# Variants of a nanobody against the cellobiose-specific PTS IIA component

The target is the cellobiose-specific IIA component of the phosphotransferase system (PTS) from Enterobacterales.

Target sequence: MDVFIHISWRAQMFNETSYEELVMGLIVNAGQCKSCAFKALQEARKGNYPASSEQMEASKQAAKAAHAIQTRLIEYDEGEGKIPVHLIMVHAQDHLMTAMLAQELIQEMIALNFPDIR

Starting nanobody, numbered sequentially along the chain: QVQLQESGGGLVQPGGSLRLSCAASGFPFDKYSMYWVRQAPEKGLEWVSTISGSGRTMYYKDSVKGRFTVSRDNAKNTLYLQMNSLKPEDAAQYYCATNEEPWISIFYRGQGTQVTVSS

The predicted pose of the binder on its target:
């Protein structure tokens, strides 16, 4: 799906990073967060506990990267509505929120079913 | 199902060039936007470039504009990234990626290919 076409001619600069770059950073890190969390669960089910832990750490690192982008957006907005809210930004936020929920649920599922995993 | 395999990474000196390839299968390649993302150790994913399904529209992160060129060959189901004037900050594991439908927030990506830039 080519959702990028609408956004690219409207890009704006935020502390040397364009609006488009920030939105894409949210999307790719949300995807990584979710995908690595699911992979961590799959590896735990196979008994591959070191691989499961590595994937969960990668998931958490992606969530941290997305949170850093959120913090930059919030700081620029100053609570005054300076950040344009276009459809692609709503899409990025939906990806991030659902990915973080999935990660949290998967982390609990792993803890419940594999309590000795490190 | 969706399979992505990156290749073409290696060790280069600052100012050098590399061309990355991504072989794709398991989905209608020409209907999906493709992405290049990269990851340095202990960092999150960094978006690098996007190319539309048709290959007519390309987007780049600001720091690589003018140095990197994304392209695709839909007849060969292959995505490319030409990287010129490489800098130490470009060193990373590079992945090609695509996403499923807009309401499924999972990126599919390959195993990656390492780009190392050192003097």
């Amino acid at each position: 799906m080519d959702v990028f076409i609408h956004i690219s001619w409207r890009a704006q600069m935020f502390n040397e990073t364009s609006y488009e770059e920030l939105v894409m950073g949210l999307i790719v890190n949300a995807g990584q967060c979710k995908s690595c969390a699911f992979k961590a669960l799959q590896e735990a089910r196979k008994g591959n506990y070191p691989a499961s832990s590595e994937q969960m750490e990668a998931s958490k690192q992606a969530a941290k990267a997305a949170h850093a982008i959120q913090t930059r957006l919030i700081e620029y907005d100053e609570g005054e509505g300076k950040i344009p809210v276009h459809l692609i930004m709503v899409h990025a936020q939906d990806h991030l929120m659902t990915a973080m929920l999935a990660q949290e649920l998967i982390q609990e599922m792993i803890a419940l079913n594999f309590p000795d995993i490190r | 199902q969706v399979q992505l395999q990156e290749s073409g990474g290696g060790l280069v000196q600052p100012g050098g060039s590399l061309r990355l390839s991504c072989a794709a299968s398991g989905f209608p390649f020409d209907k999906y936007s493709m992405y290049w993302v990269r990851q340095a150790p202990e960092k999150g994913l960094e978006w690098v470039s996007t190319i539309s399904g048709s290959g007519r529209t390309m987007y780049y992160k600001d720091s690589v504009k003018g140095r990197f060129t994304v392209s695709r060959d839909n007849a060969k189901n292959t995505l490319y990234l030409q990287m010129n004037s490489l800098k130490p900050e470009d060193a990373a594991q590079y992945y090609c990626a695509t996403n499923e439908e807009p309401w499924i927030s999972i990126f599919y990506r390959g195993q990656g290919t390492q780009v190392t830039v050192s003097s």

All structures and binding outcomes described here are computed predictions rather than measurements.

Variant 1. Carrying I106F, the binder is predicted to attach to the target more firmly. The original isoleucine in CDR3 only grazes target K34 and S35, whereas phenylalanine rests against target K34 and F38. A broad ring probably suits a surface made of a lysine's hydrocarbon stem and another aromatic side chain. This variant becomes the parent sequence, the best design so far and the basis for further mutations.

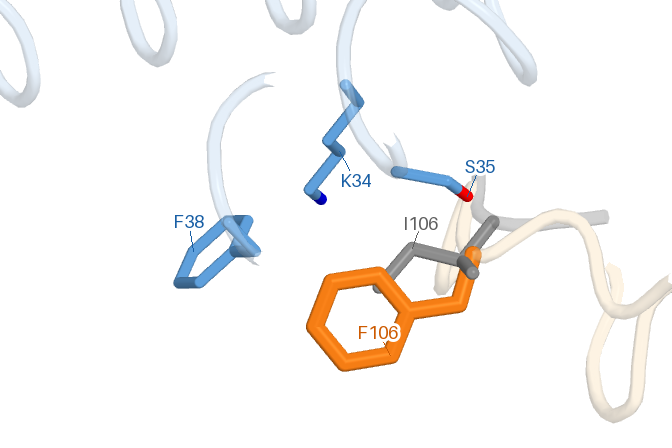
I106F beside target K34, S35 and F38, with the old side chain in gray, the new one in orange and target residues in blue. Each close-up shows one of several predicted models, with close polar atoms joined by dashes; only those that persist from model to model count as bonds in the text.

Variant 2. As long as T50G is included, the binder is expected to fall far short of the parent sequence. In CDR2, T50 lies against target F4, and with glycine there the binder cannot be placed reliably. Removing the side chain may both leave a gap and loosen the local backbone. The threonine stays.

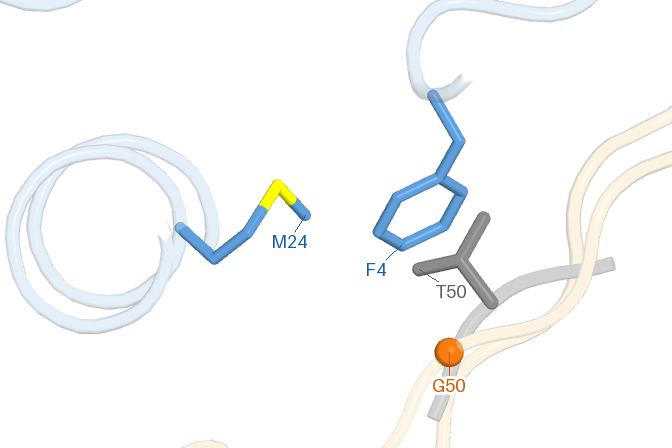
T50G shown with target F4 and M24.

Variant 3. Against the target, Y35K+G53Y+P102G is predicted to perform far worse than the parent sequence. Before mutation, binder Y35 covers target M24, the G53 backbone hydrogen-bonds to target D2, and P102 meets target M1 while its backbone bonds to target H95. Afterward, no dependable binding arrangement emerges. A charge beside methionine, a crowded turn or a more flexible CDR3 could each contribute, but their effects cannot be separated. None is kept.

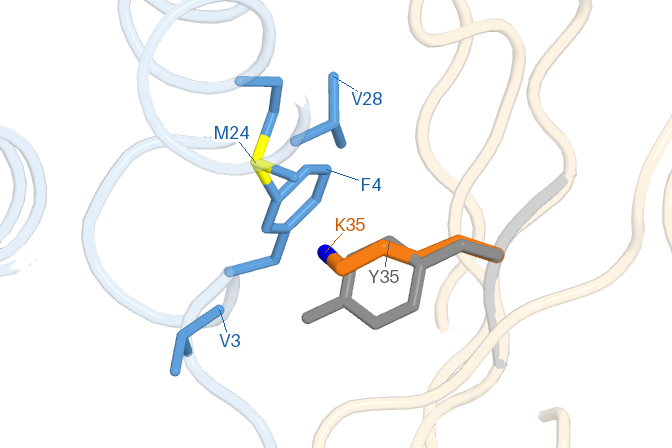
Y35K, with the variant laid onto the earlier design's pose, near target V3, F4, M24 and V28.

Variant 4. Swapped into the parent sequence, K31R leaves predicted binding about the same. This CDR1 residue goes from brushing target M1 to forming a backbone-to-backbone hydrogen bond with it. Such a bond needs no particular side chain, and the positive charge is conserved, which may explain the indifference. The mutation is not adopted.

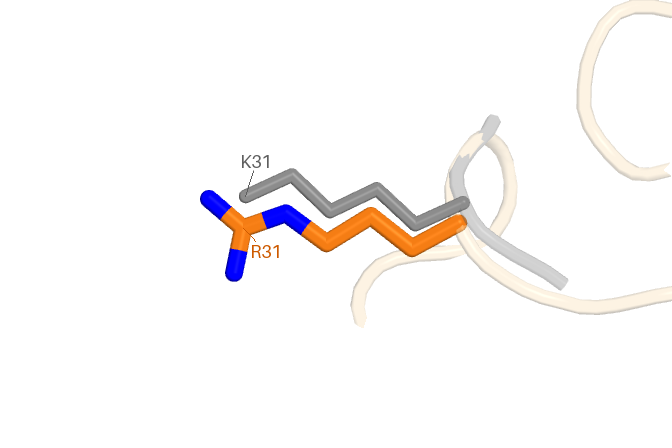
K31R, with no target residue close enough to be drawn.

Variant 5. With P102N+S105N, the binder is expected to attach about as firmly as the parent sequence. Binder position 102 gives up its contacts with target M1 and H95. Position 105, formerly in light contact with target K34 and H95, now skims only the lysine. The proline's contacts thus appear dispensable in this combination, and the parent sequence stands.

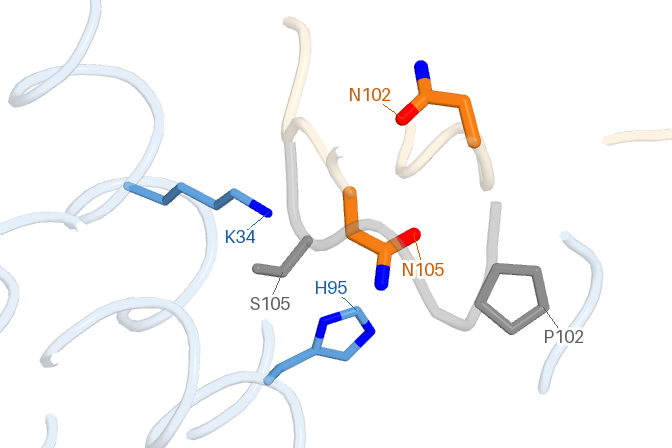
P102N+S105N near target K34 and H95, with the old binder laid onto the new pose.

Variant 6. When Y35L+T50W+S105E is included, the binder is predicted to underperform the parent sequence. L35 only brushes target M24 and V28, where tyrosine sat against the methionine. W50 meets target M24 in place of F4, and E105 merely grazes target K34. The binder shifts, bringing Y59 against target R10 and M24 and D62 against target E21. Meanwhile, framework V37 leaves target V28, and the E42 and L45 backbones lose their hydrogen bonds to target Q61 and N29, respectively. The new packing apparently fails to repay these losses, and the set is dropped.

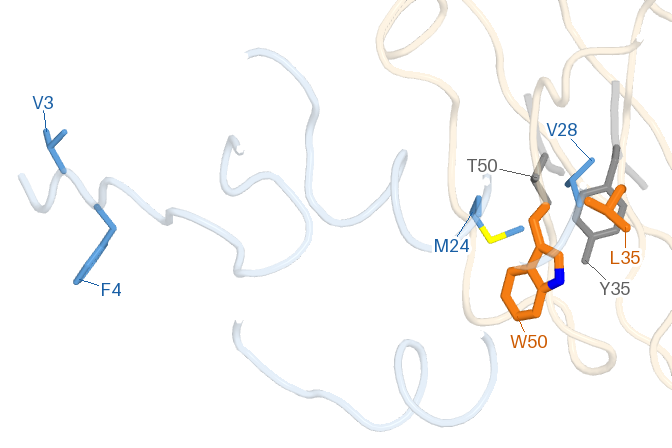
Y35L and T50W shown with target V3, F4, M24 and V28.

Variant 7. Against the target, S33T+S52R performs on par with the parent sequence in the prediction. Binder S33 hydrogen-bonds to target D2, which binder S52 touches lightly, and neither replacement holds a steady contact. Elsewhere, framework R109 gains a hydrogen bond to target Q32. Either the changes offset each other or the aspartate contributes little. Neither mutation is carried forward from this variant.

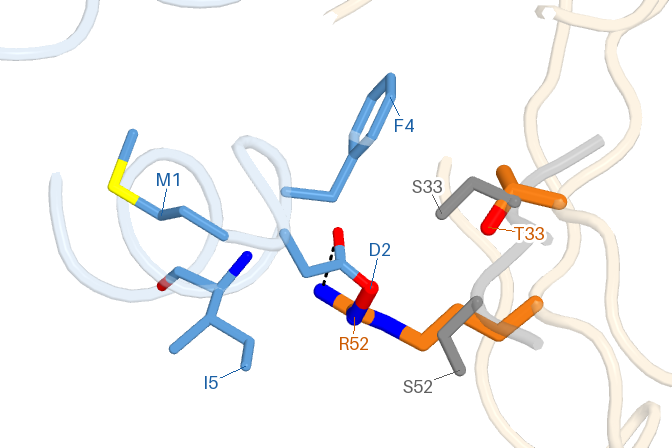
S33T+S52R shown with target M1, D2, F4 and I5.

Variant 8. Introduced into the parent sequence, G53L does not appreciably alter computed binding. The glycine's backbone hydrogen bond to target D2 disappears, and leucine finds no lasting partner. This suggests that the bond is a minor one and that this part of CDR2 has room for a side chain. The parent sequence keeps its glycine.

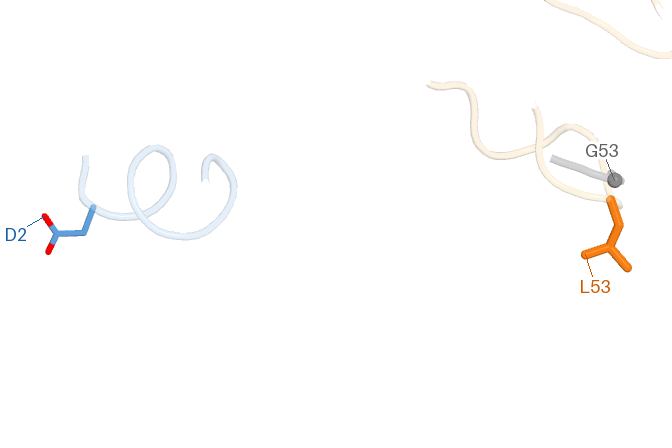
G53L shown with target D2.

Variant 9. Carrying F107G, the binder is predicted to attach less firmly. In CDR3, F107 lies over target V28 and G31, with its backbone hydrogen-bonded to target S35. Glycine retains only a faint contact with that serine, and neighboring F106 comes away from target K34, although R109 gains a bond to target Q32. A glycine in a target helix leaves a shallow hollow, which the phenyl ring plausibly fills. The mutation is rejected.

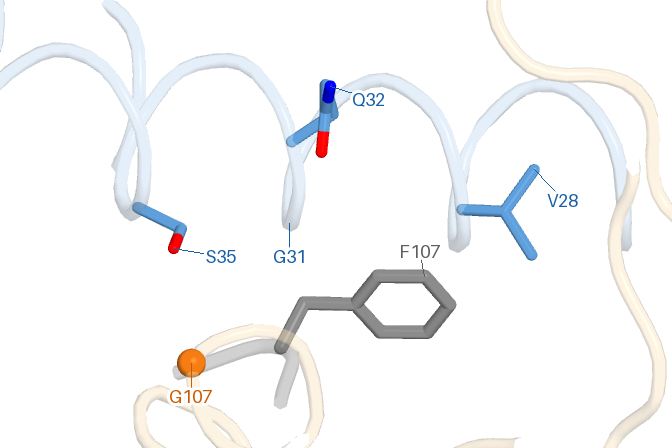
F107G shown with target V28, G31, Q32 and S35.

Variant 10. As long as T50I+G53P+E101S is present, the binder is expected to trail the parent sequence by a wide margin. In the parent, T50 meets target F4, the G53 backbone bonds to target D2, and E101 has no steady partner. The variant yields no trustworthy pose for comparison. Proline may distort the CDR2 turn, or position 50 may specifically favor threonine, but no single cause is isolated. All three mutations are discarded.

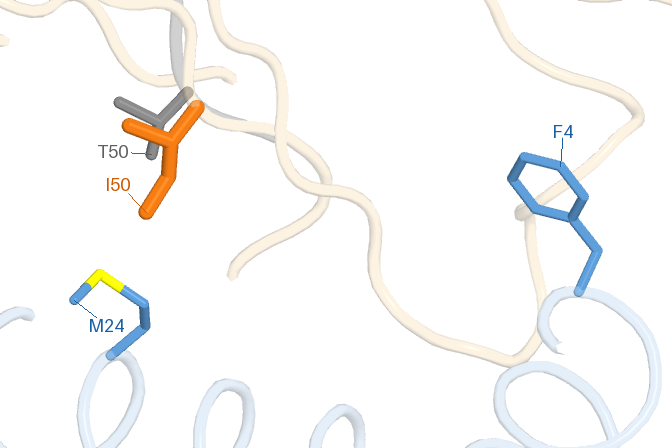
T50I shown with target F4 and M24.

Variant 11. Against the target, E101G is predicted to perform better than the parent sequence. Neither residue at this CDR3 position holds a steady contact, but the binder moves. T50 and Y59 settle against target M24 as Y35 leaves it, and the E42 and L45 backbones lose their bonds to target Q61 and N29. These contacts do not readily explain the gain, which may come indirectly from a freer loop or the removal of a charge. E101G enters the parent sequence.

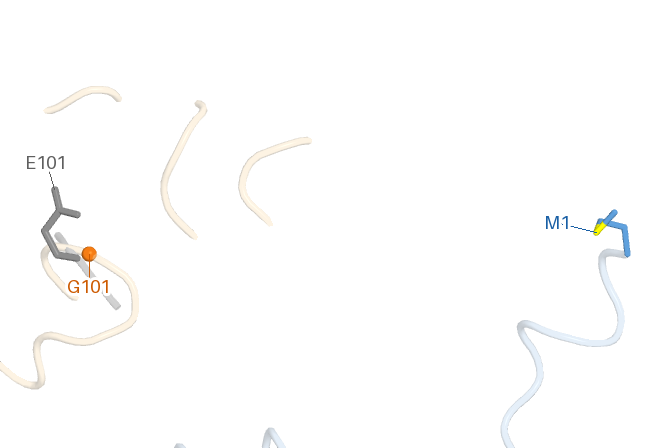
E101G shown with target M1.

Variant 12. Swapped into the parent sequence, S105Y makes little difference to modelled binding. Both serine and tyrosine lie against target H95. Binder T50 regains contact with target F4, and the I104 backbone bonds to target K34, without evident benefit. The larger side chain seems to offer little beyond what serine supplies, and it is not retained.

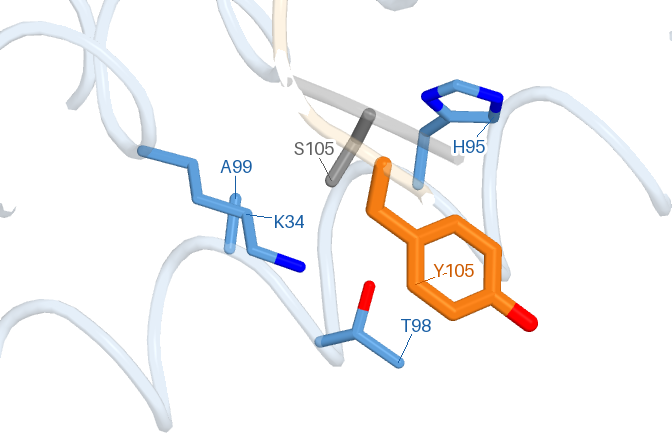
S105Y shown with target K34, H95, T98 and A99.

Variant 13. With S33T+N99F, the binder is expected to hold the target more firmly. Binder position 33 has no steady contact before or after. In CDR3, N99 scarcely reaches target I27, whereas F99 fits against target I27, G31 and H95. The pose adjusts, restoring the L45 backbone bond to target N29 and bringing F107 against target Q32, while T50 and Y59 leave target M24 and S105 leaves target H95. An aromatic ring covering a largely nonpolar patch is a plausible explanation, though N99F is not tested alone. Both mutations join the parent sequence.

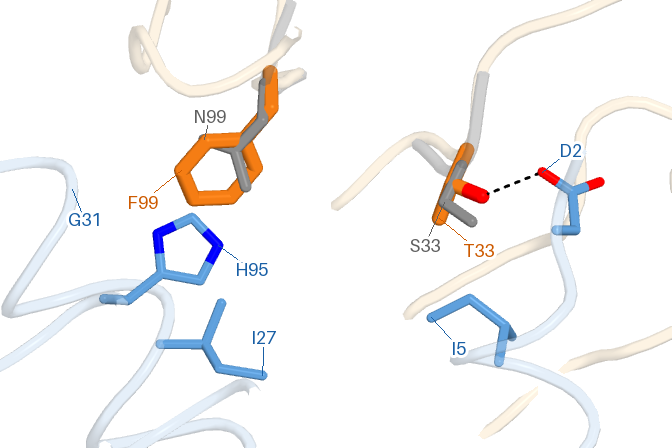
S33T+N99F shown with target D2, I5, I27, G31 and H95.

Variant 14. When G53N+F107T is included, predicted binding falls far below that of the parent sequence. Binder position 53 has no stable partner in either design. F107 spans target V28, G31 and Q32 and bonds through its backbone to target S35, but threonine only skims the serine. The binder shifts, and both S105 and F106 lose their hold on target K34. The decline agrees with F107G in suggesting a need for the ring, although G53N may share responsibility. The pair is dropped.

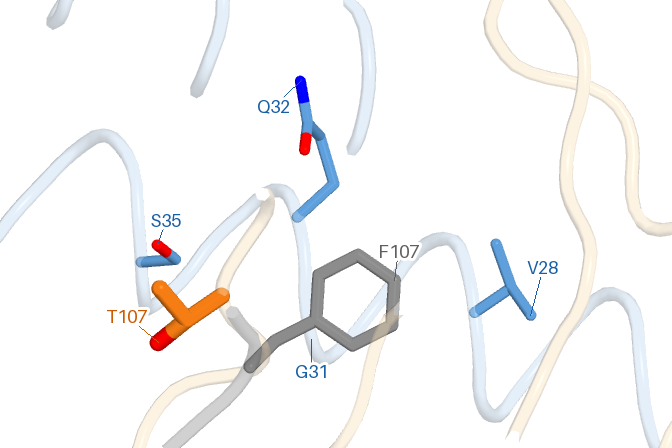
F107T shown with target V28, G31, Q32 and S35.

Variant 15. Against the target, S52K+R56K+Y59R is computed to outperform the parent sequence. CDR2 positions 52 and 56 have no steady contacts before or after. R59 preserves the tyrosine's packing against target E20 and adds a salt bridge to it. Elsewhere, Y35 returns to target M24, Q39 bonds to target Q61, and W47 gains target E20 while leaving target V28. Binder D62 loses its hydrogen bonds to target S18. Charge complementarity is a reasonable explanation, but the gain belongs to the set, and all three mutations pass into the parent sequence.

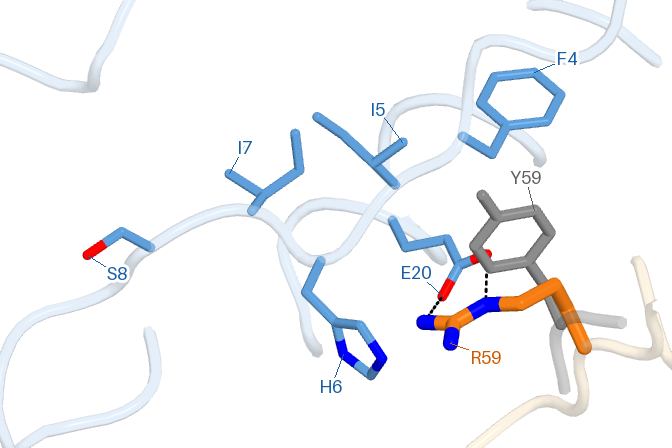
Y59R shown with target F4, I5, H6, I7, S8 and E20.

Variant 16. Placed in the parent sequence, K52Y+I104L+F107Y severely impairs predicted binding. Binder position 52 still lacks a steady partner. The I104 backbone bond to target K34 gives way to a glancing contact between L104 and target H95. Y107 keeps the phenylalanine's contacts and also presses against target Q32, while framework Q39 and R109 lose their bonds to target Q61 and Q32, respectively. The added hydroxyl may disturb nearby polar pairings, or leucine may reshape the loop, but the contacts do not settle the cause. The set is rejected.

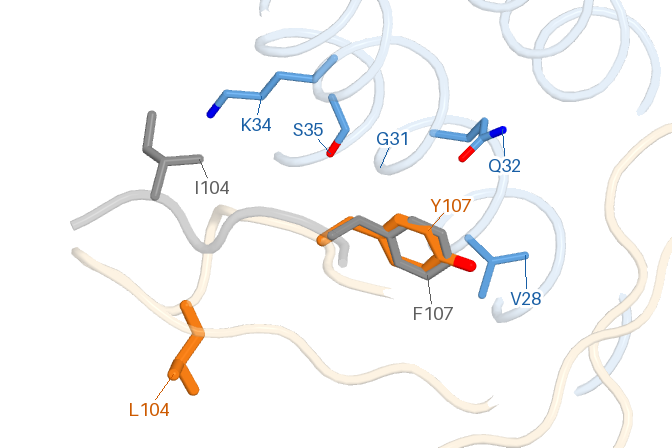
I104L and F107Y shown with target V28, G31, Q32, K34 and S35.

The best design overall is variant 15, which carries S33T+S52K+R56K+Y59R+N99F+E101G+I106F relative to the starting nanobody. It is predicted to bind far better than the start, and its interface is modelled with confidence.

Final sequence: QVQLQESGGGLVQPGGSLRLSCAASGFPFDKYTMYWVRQAPEKGLEWVSTIKGSGKTMRYKDSVKGRFTVSRDNAKNTLYLQMNSLKPEDAAQYYCATFEGPWISFFYRGQGTQVTVSS

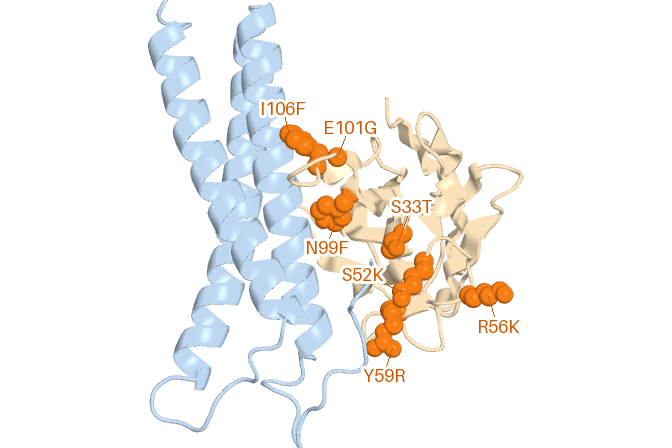
The whole final complex, with the target in pale blue, the binder in pale orange and side chains that differ from the start as orange spheres.

The predictions favor a binder that covers the target's helical surface with aromatic rings from CDR3. F99 lies against target I27 and H95, F106 against target K34 and F38, and F107 against target V28 and G31. Single mutations support phenylalanine at 106 and 107 and glycine at the noncontacting position 101, while the evidence for F99 comes from a pair. The backbones of binder I104 and F107 add hydrogen bonds to target K34 and S35.

Beside this loop, the favored design uses nonpolar and aromatic side chains at Y35, V37, L45 and W47 to cover the patch around target M24 and V28. Positive side chains at binder R59 and K61 pair with target E20 and E21, and polar Q39 and R109 hydrogen-bond to target Q61 and Q32.

The predictions disfavor glycine at binder positions 50 and 107. Every combination replacing T50, F107 or Y35 also fares worse, even one with the conservative F107Y, although accompanying mutations cloud the attribution. Little advantage is expected from varying binder position 105 or from pursuing contacts with target M1 and D2.